Mutational analysis of a nanobody against an XRE-family transcriptional regulator

Target, a Pseudomonadaceae transcriptional regulator with an XRE-family helix-turn-helix domain: MDLKQAFGVALRQLRNKRNLSQEDFSDISSRTYMSSLERGLKSPTIDKIQQISDVLEIHPVSIMVATYLAGNPGTTIEALFERVESDLDVVDC

Starting binder, a 118-residue nanobody: EVQLQASGGGLVQPGGSLRLSCAASGISVSDYIISWYRQAPGKQREVVATILDDDYTFYQDSVEGRFTISRDMAKNTVYLQMNSLKPEDTAVYFCNAWRVFPDSAAYWGQGTQVTVSS

Folding the sequences together gives this model.
């Protein structure tokens, strides 16, 4: 699945795990925009990801991790973080 | 132990239909996201349909309107109904069960061949 679809899957799963509806995000986004995100029709901005993560009560990196796991089934969280650590060493971050 | 058994492939003429089955054991299909992938010769494996644990579905653009993914909880099985088949749908089809929560996991079934040829 493409990255927008993977984000939509991750967002829908996280929202359901928190027992939230799309309308529970009404302070930061319309229900229509939230539905478009979950359908994989829109790409959120960095600011929007932060706002969504605040409502979900998780770190914004966590939604991005879930996104990339959804986009690559069979990748473990451990393998992903191994790559992240390697990349940050290369770029001295 | 977790096993996914993909079946229902075969040879079919263009415009025909097939139903693929992915029978699961060792897990409940209700706890996982189930995806159907396909791989044509010399091509990378690509996702064609996904059903979420709440039955929400996604489709690749080229199959939307022709393919339908569904889940039967009583048989612990996920289906891919493939209608209006085209030669470009020829591939080995695989089912995959995956989740991120509560623990990340992914399991793959063996493939089943679908051939669409006149």
């Amino acid at each position: 699945m493409d990255l927008k679809q993977a984000f939509g899957v991750a967002l829908r799963q996280l929202r359901n795990k928190r027992n939230l509806s799309q309308e529970d995000f009404s302070d930061i986004s319309s229900r229509t925009y939230m539905s478009s995100l979950e359908r994989g029709l829109k790409s959120p901005t960095i600011d929007k990801i932060q706002q969504i993560s605040d409502v979900l009560e998780i770190h914004p990196v966590s939604i991005m991790v879930a996104t990339y796991l959804a986009g690559n089934p069979g990748t473990t969280i451990e393998a992903l973080f191994e790559r992240v650590e390697s990349d940050l060493d290369v770029v001295d971050c | 132990e977790v096993q996914l058994q993909a079946s229902g492939g075969g040879l079919v003429q263009p415009g025909g239909s097939l139903r693929l089955s992915c029978a699961a054991s060792g897990i409940s299909v209700s706890d996982y996201i189930i995806s159907w992938y396909r791989q044509a010769p010399g091509k990378q494996r690509e996702v064609v349909a996904t059903i979420l644990d709440d039955d929400y579905t996604f489709y690749q653009d080229s199959v939307e309107g022709r393919f339908t993914i569904s889940r039967d909880m009583a048989k612990n099985t996920v289906y891919l109904q493939m209608n209006s088949l085209k030669p470009e749908d020829t591939a080995v089809y695989f089912c995959n069960a995956w989740r991120v929560f509560p623990d990340s996991a992914a399991y793959w079934g063996q493939g089943t061949q679908v051939t669409v040829s006149s």

The site was largely helical. Binder CDR2 lay against target Gln5, Val9, Arg12, Asn16 and Arg39, CDR3 against target Leu14, Lys17, Ala66, Leu69, Ala70 and loop residue Pro73, and the framework against target Met1. Residues are numbered sequentially along each chain, without an antibody numbering scheme.

However plausible they seem, all structures and binding effects described here were computed, and none was measured. Each design was made by mutating the best binder so far, the incumbent, and was compared with it.

(1) The first mutation, p.Ser104Arg, replaced a CDR3 serine that only grazed target Thr76 and Ile77. The design ranked lower than the starting nanobody, which remained the incumbent. No reliable binding pose emerged. A long, charged side chain may have been hard to accommodate at this edge, although the serine's faint contacts offered little explanation.

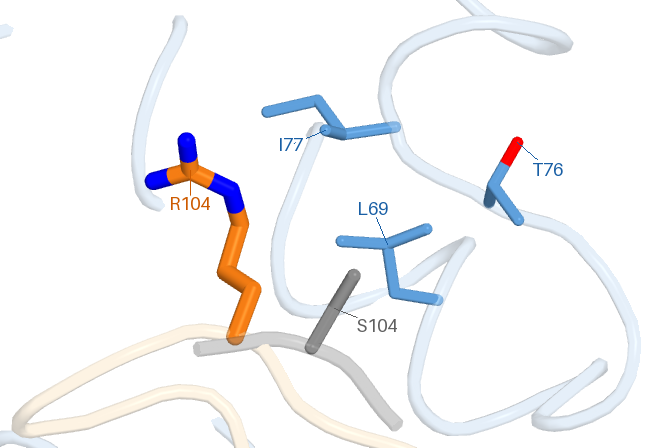
Binder mutation p.Ser104Arg near target Leu69, Thr76 and Ile77, with the old side chain in gray, the new one in orange and target residues in blue. Dashes in these pictures mark polar contacts in a single prediction; some don't hold up in repeat predictions, and the text doesn't count them.

(2) In CDR2, p.Asp54Leu removed an aspartate that lay against target Arg12, formed a salt bridge with it and hydrogen-bonded to target Asn16. This design scored far below the incumbent, and the complex could not be modelled with confidence. Leucine can supply neither polar interaction, which probably accounted for the loss.

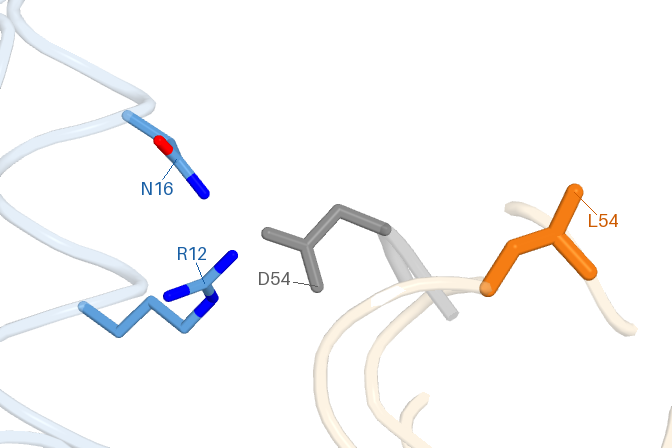
The p.Asp54Leu variant laid onto the earlier design's pose, with target Arg12 and Asn16.

(3) The CDR3 mutation p.Phe101His exchanged a ring that rested on target Leu14, Lys17 and Ala66 for a smaller, more polar one. The ranking was essentially unchanged, and the incumbent was kept. His101 made no lasting contact. Binder Val100 left target Leu69 but gained packing and a backbone hydrogen bond with target Gln13, while binder Tyr37 reached target Pro73. These gains may have offset the losses.

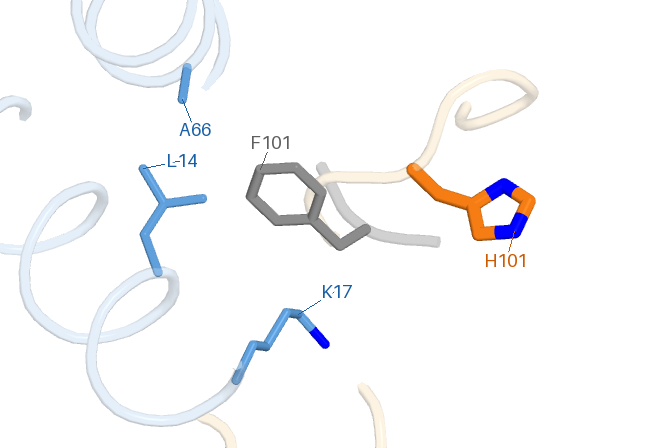
Mutation p.Phe101His beside target Leu14, Lys17 and Ala66.

(4) With p.Leu52Asp, a carboxylate replaced the CDR2 leucine that packed against target Val9. The result ranked far worse than the incumbent and had no dependable pose. Burying a charge against valine, which cannot compensate for the water displaced, was the likely cost.

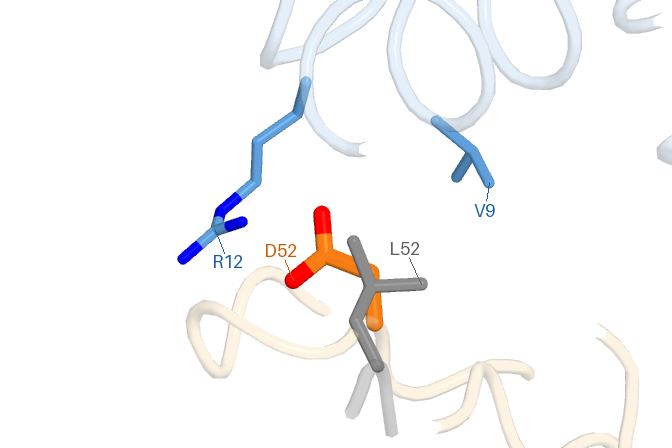
Mutation p.Leu52Asp with target Val9 and Arg12.

(5) The mutation p.Phe58Gly deleted a CDR2 side chain that spanned target Gln5, Val9 and Arg39. The design fell far below the incumbent in score, and its placement on the target was uncertain. Glycine presumably left a gap in the interface and may also have loosened the backbone.

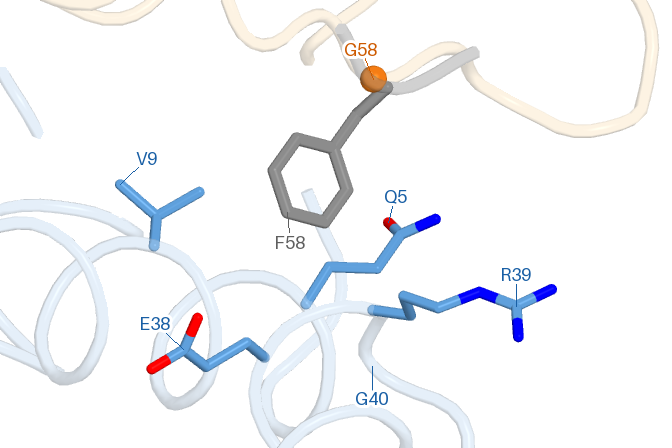
Mutation p.Phe58Gly among target Gln5, Val9, Glu38 and Arg39.

(6) Also in CDR2, p.Tyr56Arg replaced a tyrosine that lay against target Arg12. It ranked far lower than the incumbent, with no convincing pose. The new positive charge would have sat close to target Arg12 and Arg39, so repulsion, together with loss of the ring, was a plausible cause.

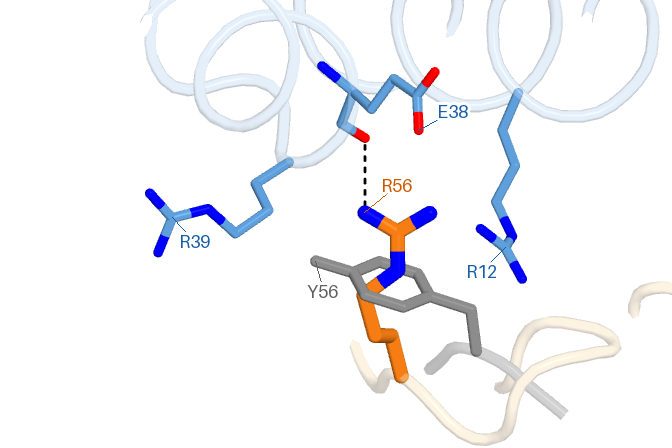
Mutation p.Tyr56Arg near target Arg12, Glu38 and Arg39.

(7) The next design paired p.Tyr56Phe, at the CDR2 ring touching target Arg12, with p.Trp98His, at a CDR3 tryptophan covering target Ala70 and Pro73. It scored above the starting nanobody and became the incumbent. Phe56 kept Arg12 and added target Glu38 and Arg39. His98 retained the tryptophan's packing and hydrogen-bonded to the backbone of target Leu69 and Ala70. Elsewhere, binder Asn96 met target Pro73, and binder Phe101 met target Gln13. Broader ring packing or polar bonding at the helix end could have helped, but neither mutation was tested alone.

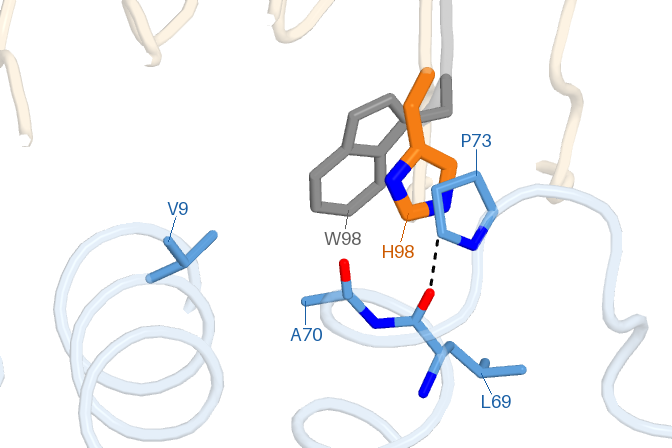
Mutation p.Trp98His with target Val9, Leu69, Ala70 and Pro73.

(8) The mutation p.Val100Leu lengthened a CDR3 side chain that now sat on target Leu69 and Ala70. Ranking higher, this design took over as incumbent, with the mutations at 56 and 98 retained. Leu100 touched the same residues, while binder Ile33 gained packing with target Gln13 and binder Asp53 a hydrogen bond to it. The larger aliphatic group may have filled the nonpolar patch better and settled the neighbouring loops.

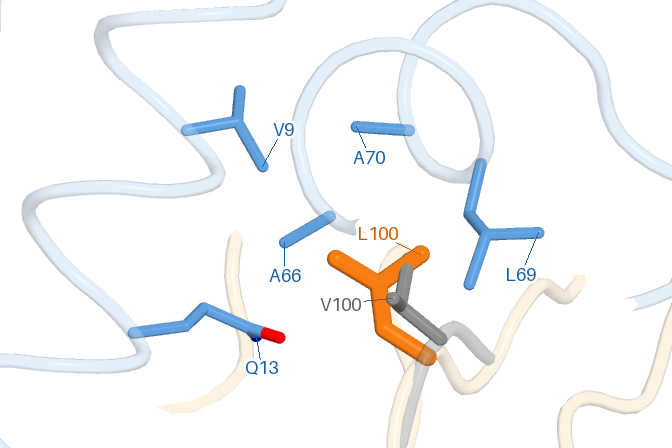
Mutation p.Val100Leu near target Gln13, Ala66, Leu69 and Ala70.

(9) Two mutations followed together: p.Asp53Ser, at the CDR2 aspartate bonded to target Gln13, and p.Leu100Phe, at the leucine on target Leu69 and Ala70. The pair ranked worse and was dropped. Ser53 had no persistent contact, and binder Asp54 no longer packed against target Arg12, although Phe100 extended its reach to target Gln13 and Ala66. Either the lost hydrogen bond or the bulkier ring could have been responsible.

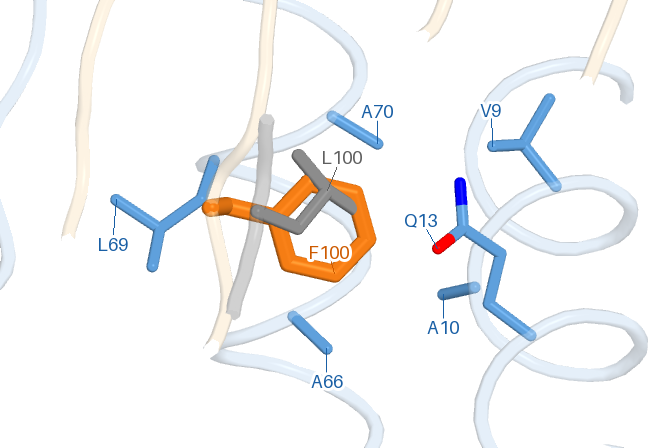
Mutation p.Leu100Phe among target Gln13, Ala66, Leu69 and Ala70.

(10) On its own, p.Leu100Ile changed the branching of the side chain on target Leu69 and Ala70. The design scored about level with the incumbent, so leucine stayed. Ile100 made the same contacts, suggesting that size and nonpolar character mattered more here than exact shape.

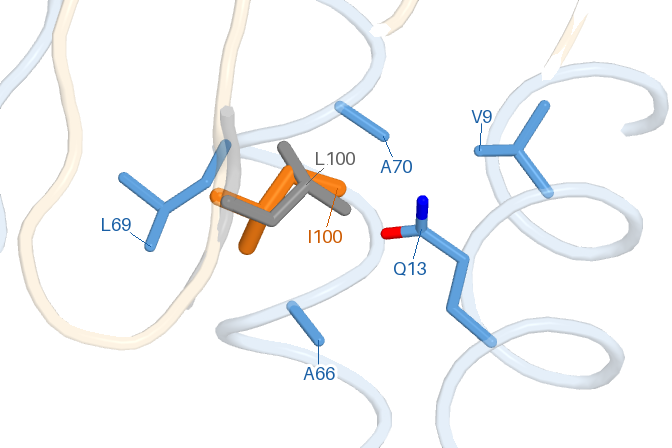
Mutation p.Leu100Ile near target Ala66, Leu69 and Ala70.

(11) The mutation p.Asp54Gly removed the CDR2 side chain that engaged target Arg12 and Asn16. It scored below the incumbent. Gly54 scarcely reached Arg12, and its neighbours changed partners: binder Leu52 moved from target Val9 to Gln13, and binder Asp53 switched its hydrogen bond from target Gln13 to Asn16. This rearrangement apparently could not replace the salt bridge.

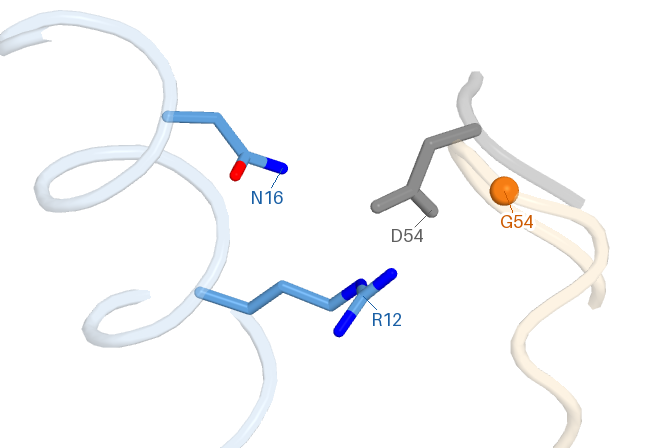
Mutation p.Asp54Gly beside target Arg12 and Asn16.

(12) In this design, p.Tyr59Ile altered a CDR2 residue that brushed target Gln5, and p.Phe101Tyr added a hydroxyl to the CDR3 ring on target Leu14, Lys17 and Ala66. The incumbent ranked higher and was retained. Ile59 had no stable contact, and Tyr101 only skimmed Lys17. The hydroxyl may have suited this patch poorly, but histidine had lost the same packing without penalty, so the mutation at 59 could equally have contributed.

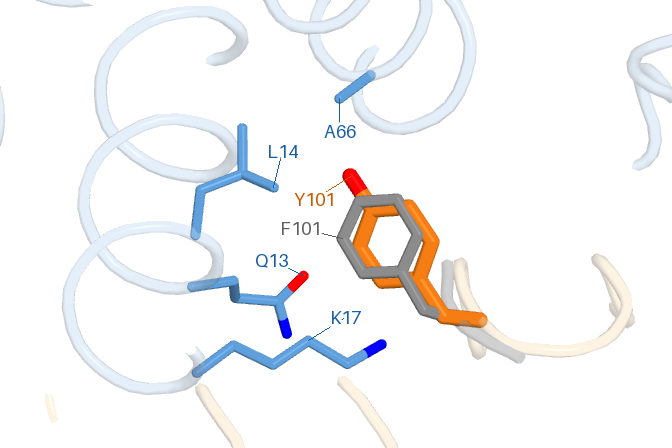
Mutation p.Phe101Tyr with target Gln13, Leu14, Lys17 and Ala66.

(13) The mutation p.Asn96Asp placed a charge on a CDR3 residue in light contact with target Pro73. The design ranked lower than the incumbent. Asp96 touched the proline just as lightly, and binder framework residue Val47 lost target Met1. An unpaired charge may have been unfavourable, but the local contacts did not explain the result.

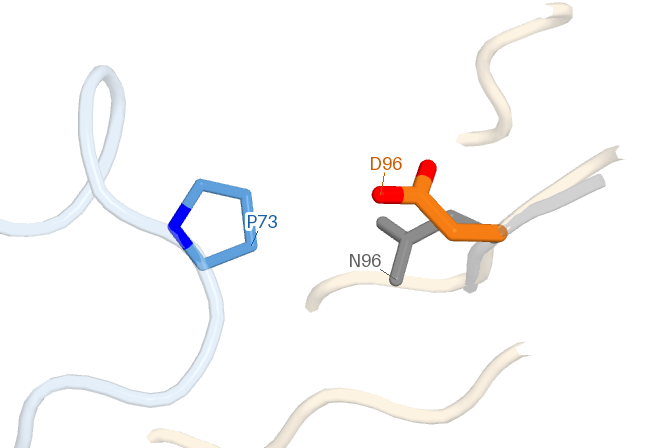
Mutation p.Asn96Asp next to target Pro73.

(14) With p.Phe58Leu, a smaller aliphatic group replaced the CDR2 ring that by then lay across target Gln5, Val9, Glu38 and Arg39. This design ranked better and became the new incumbent. Leu58 packed only against Arg39, so the extent of contact did not account for the gain. Leucine may have fitted more comfortably while preserving nonpolar bulk that glycine lacked.

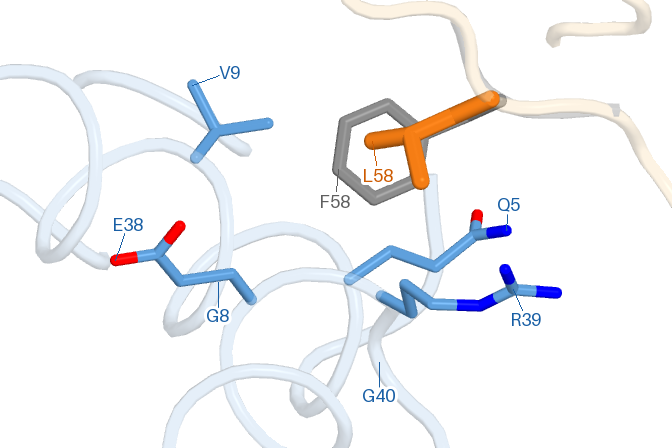
Mutation p.Phe58Leu among target Gln5, Val9, Glu38 and Arg39.

(15) The mutation p.Leu58Ser made the side chain resting on target Arg39 smaller and polar. Its score was below the incumbent's, and leucine was kept. Ser58 held no steady contact, and a backbone hydrogen bond from binder Tyr59 to target Gln5 disappeared. Like glycine, serine was probably too small to pack against the arginine.

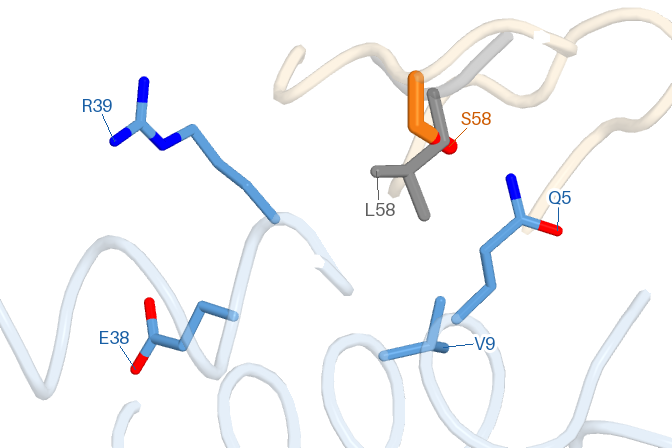
Mutation p.Leu58Ser near target Gln5, Val9, Glu38 and Arg39.

(16) The mutation p.Asp54Asn neutralised the CDR2 residue paired with target Arg12 and Asn16 while preserving its size. It ranked worse than the incumbent, and Asn54 maintained no contact with the target. Taken with the leucine and glycine designs, this implied that the negative charge itself was important.

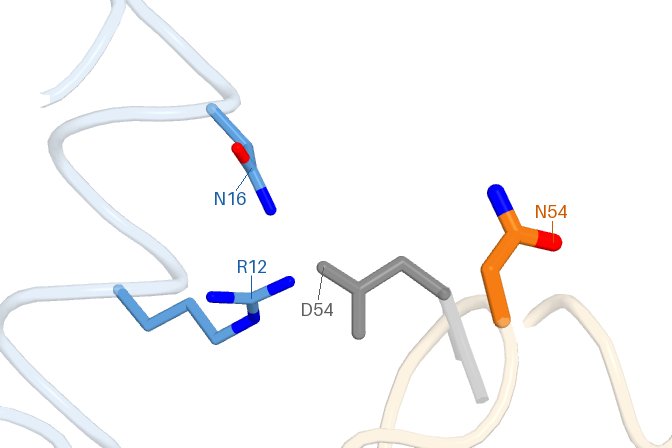
Mutation p.Asp54Asn with target Arg12 and Asn16.

The best binder overall was design 14, carrying p.Tyr56Phe, p.Phe58Leu, p.Trp98His and p.Val100Leu. It ranked far higher than the starting nanobody, and its interface was predicted with confidence.

Final sequence: EVQLQASGGGLVQPGGSLRLSCAASGISVSDYIISWYRQAPGKQREVVATILDDDFTLYQDSVEGRFTISRDMAKNTVYLQMNSLKPEDTAVYFCNAHRLFPDSAAYWGQGTQVTVSS

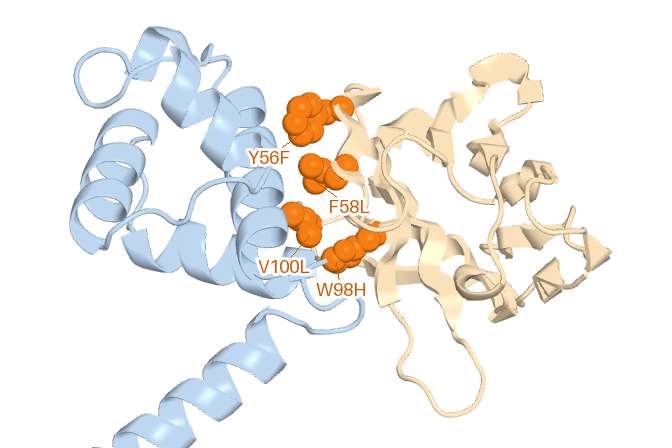
The whole final complex, with the target in pale blue, the binder in pale orange and side chains that differ from the start as orange spheres.

Against this target, the predictions favoured a CDR2 built around binder Asp54, whose carboxylate paired with target Arg12 and Asn16. Around it they favoured nonpolar packing: binder Leu52 on target Val9, an uncharged ring at 56 against target Arg12, Glu38 and Arg39, and a medium aliphatic side chain at 58 on target Arg39. In CDR3, leucine or isoleucine at 100 suited target Leu69 and Ala70, and position 101 accepted phenylalanine or histidine. Binder His98, bonded to the backbone of target Leu69, and Asp53, bonded to target Gln13, belonged to the preferred interface, although neither was tested in isolation. The predictions argued against neutralising position 54, shrinking 58 to glycine or serine, and introducing aspartate at 52 or 96 or arginine at 56 or 104.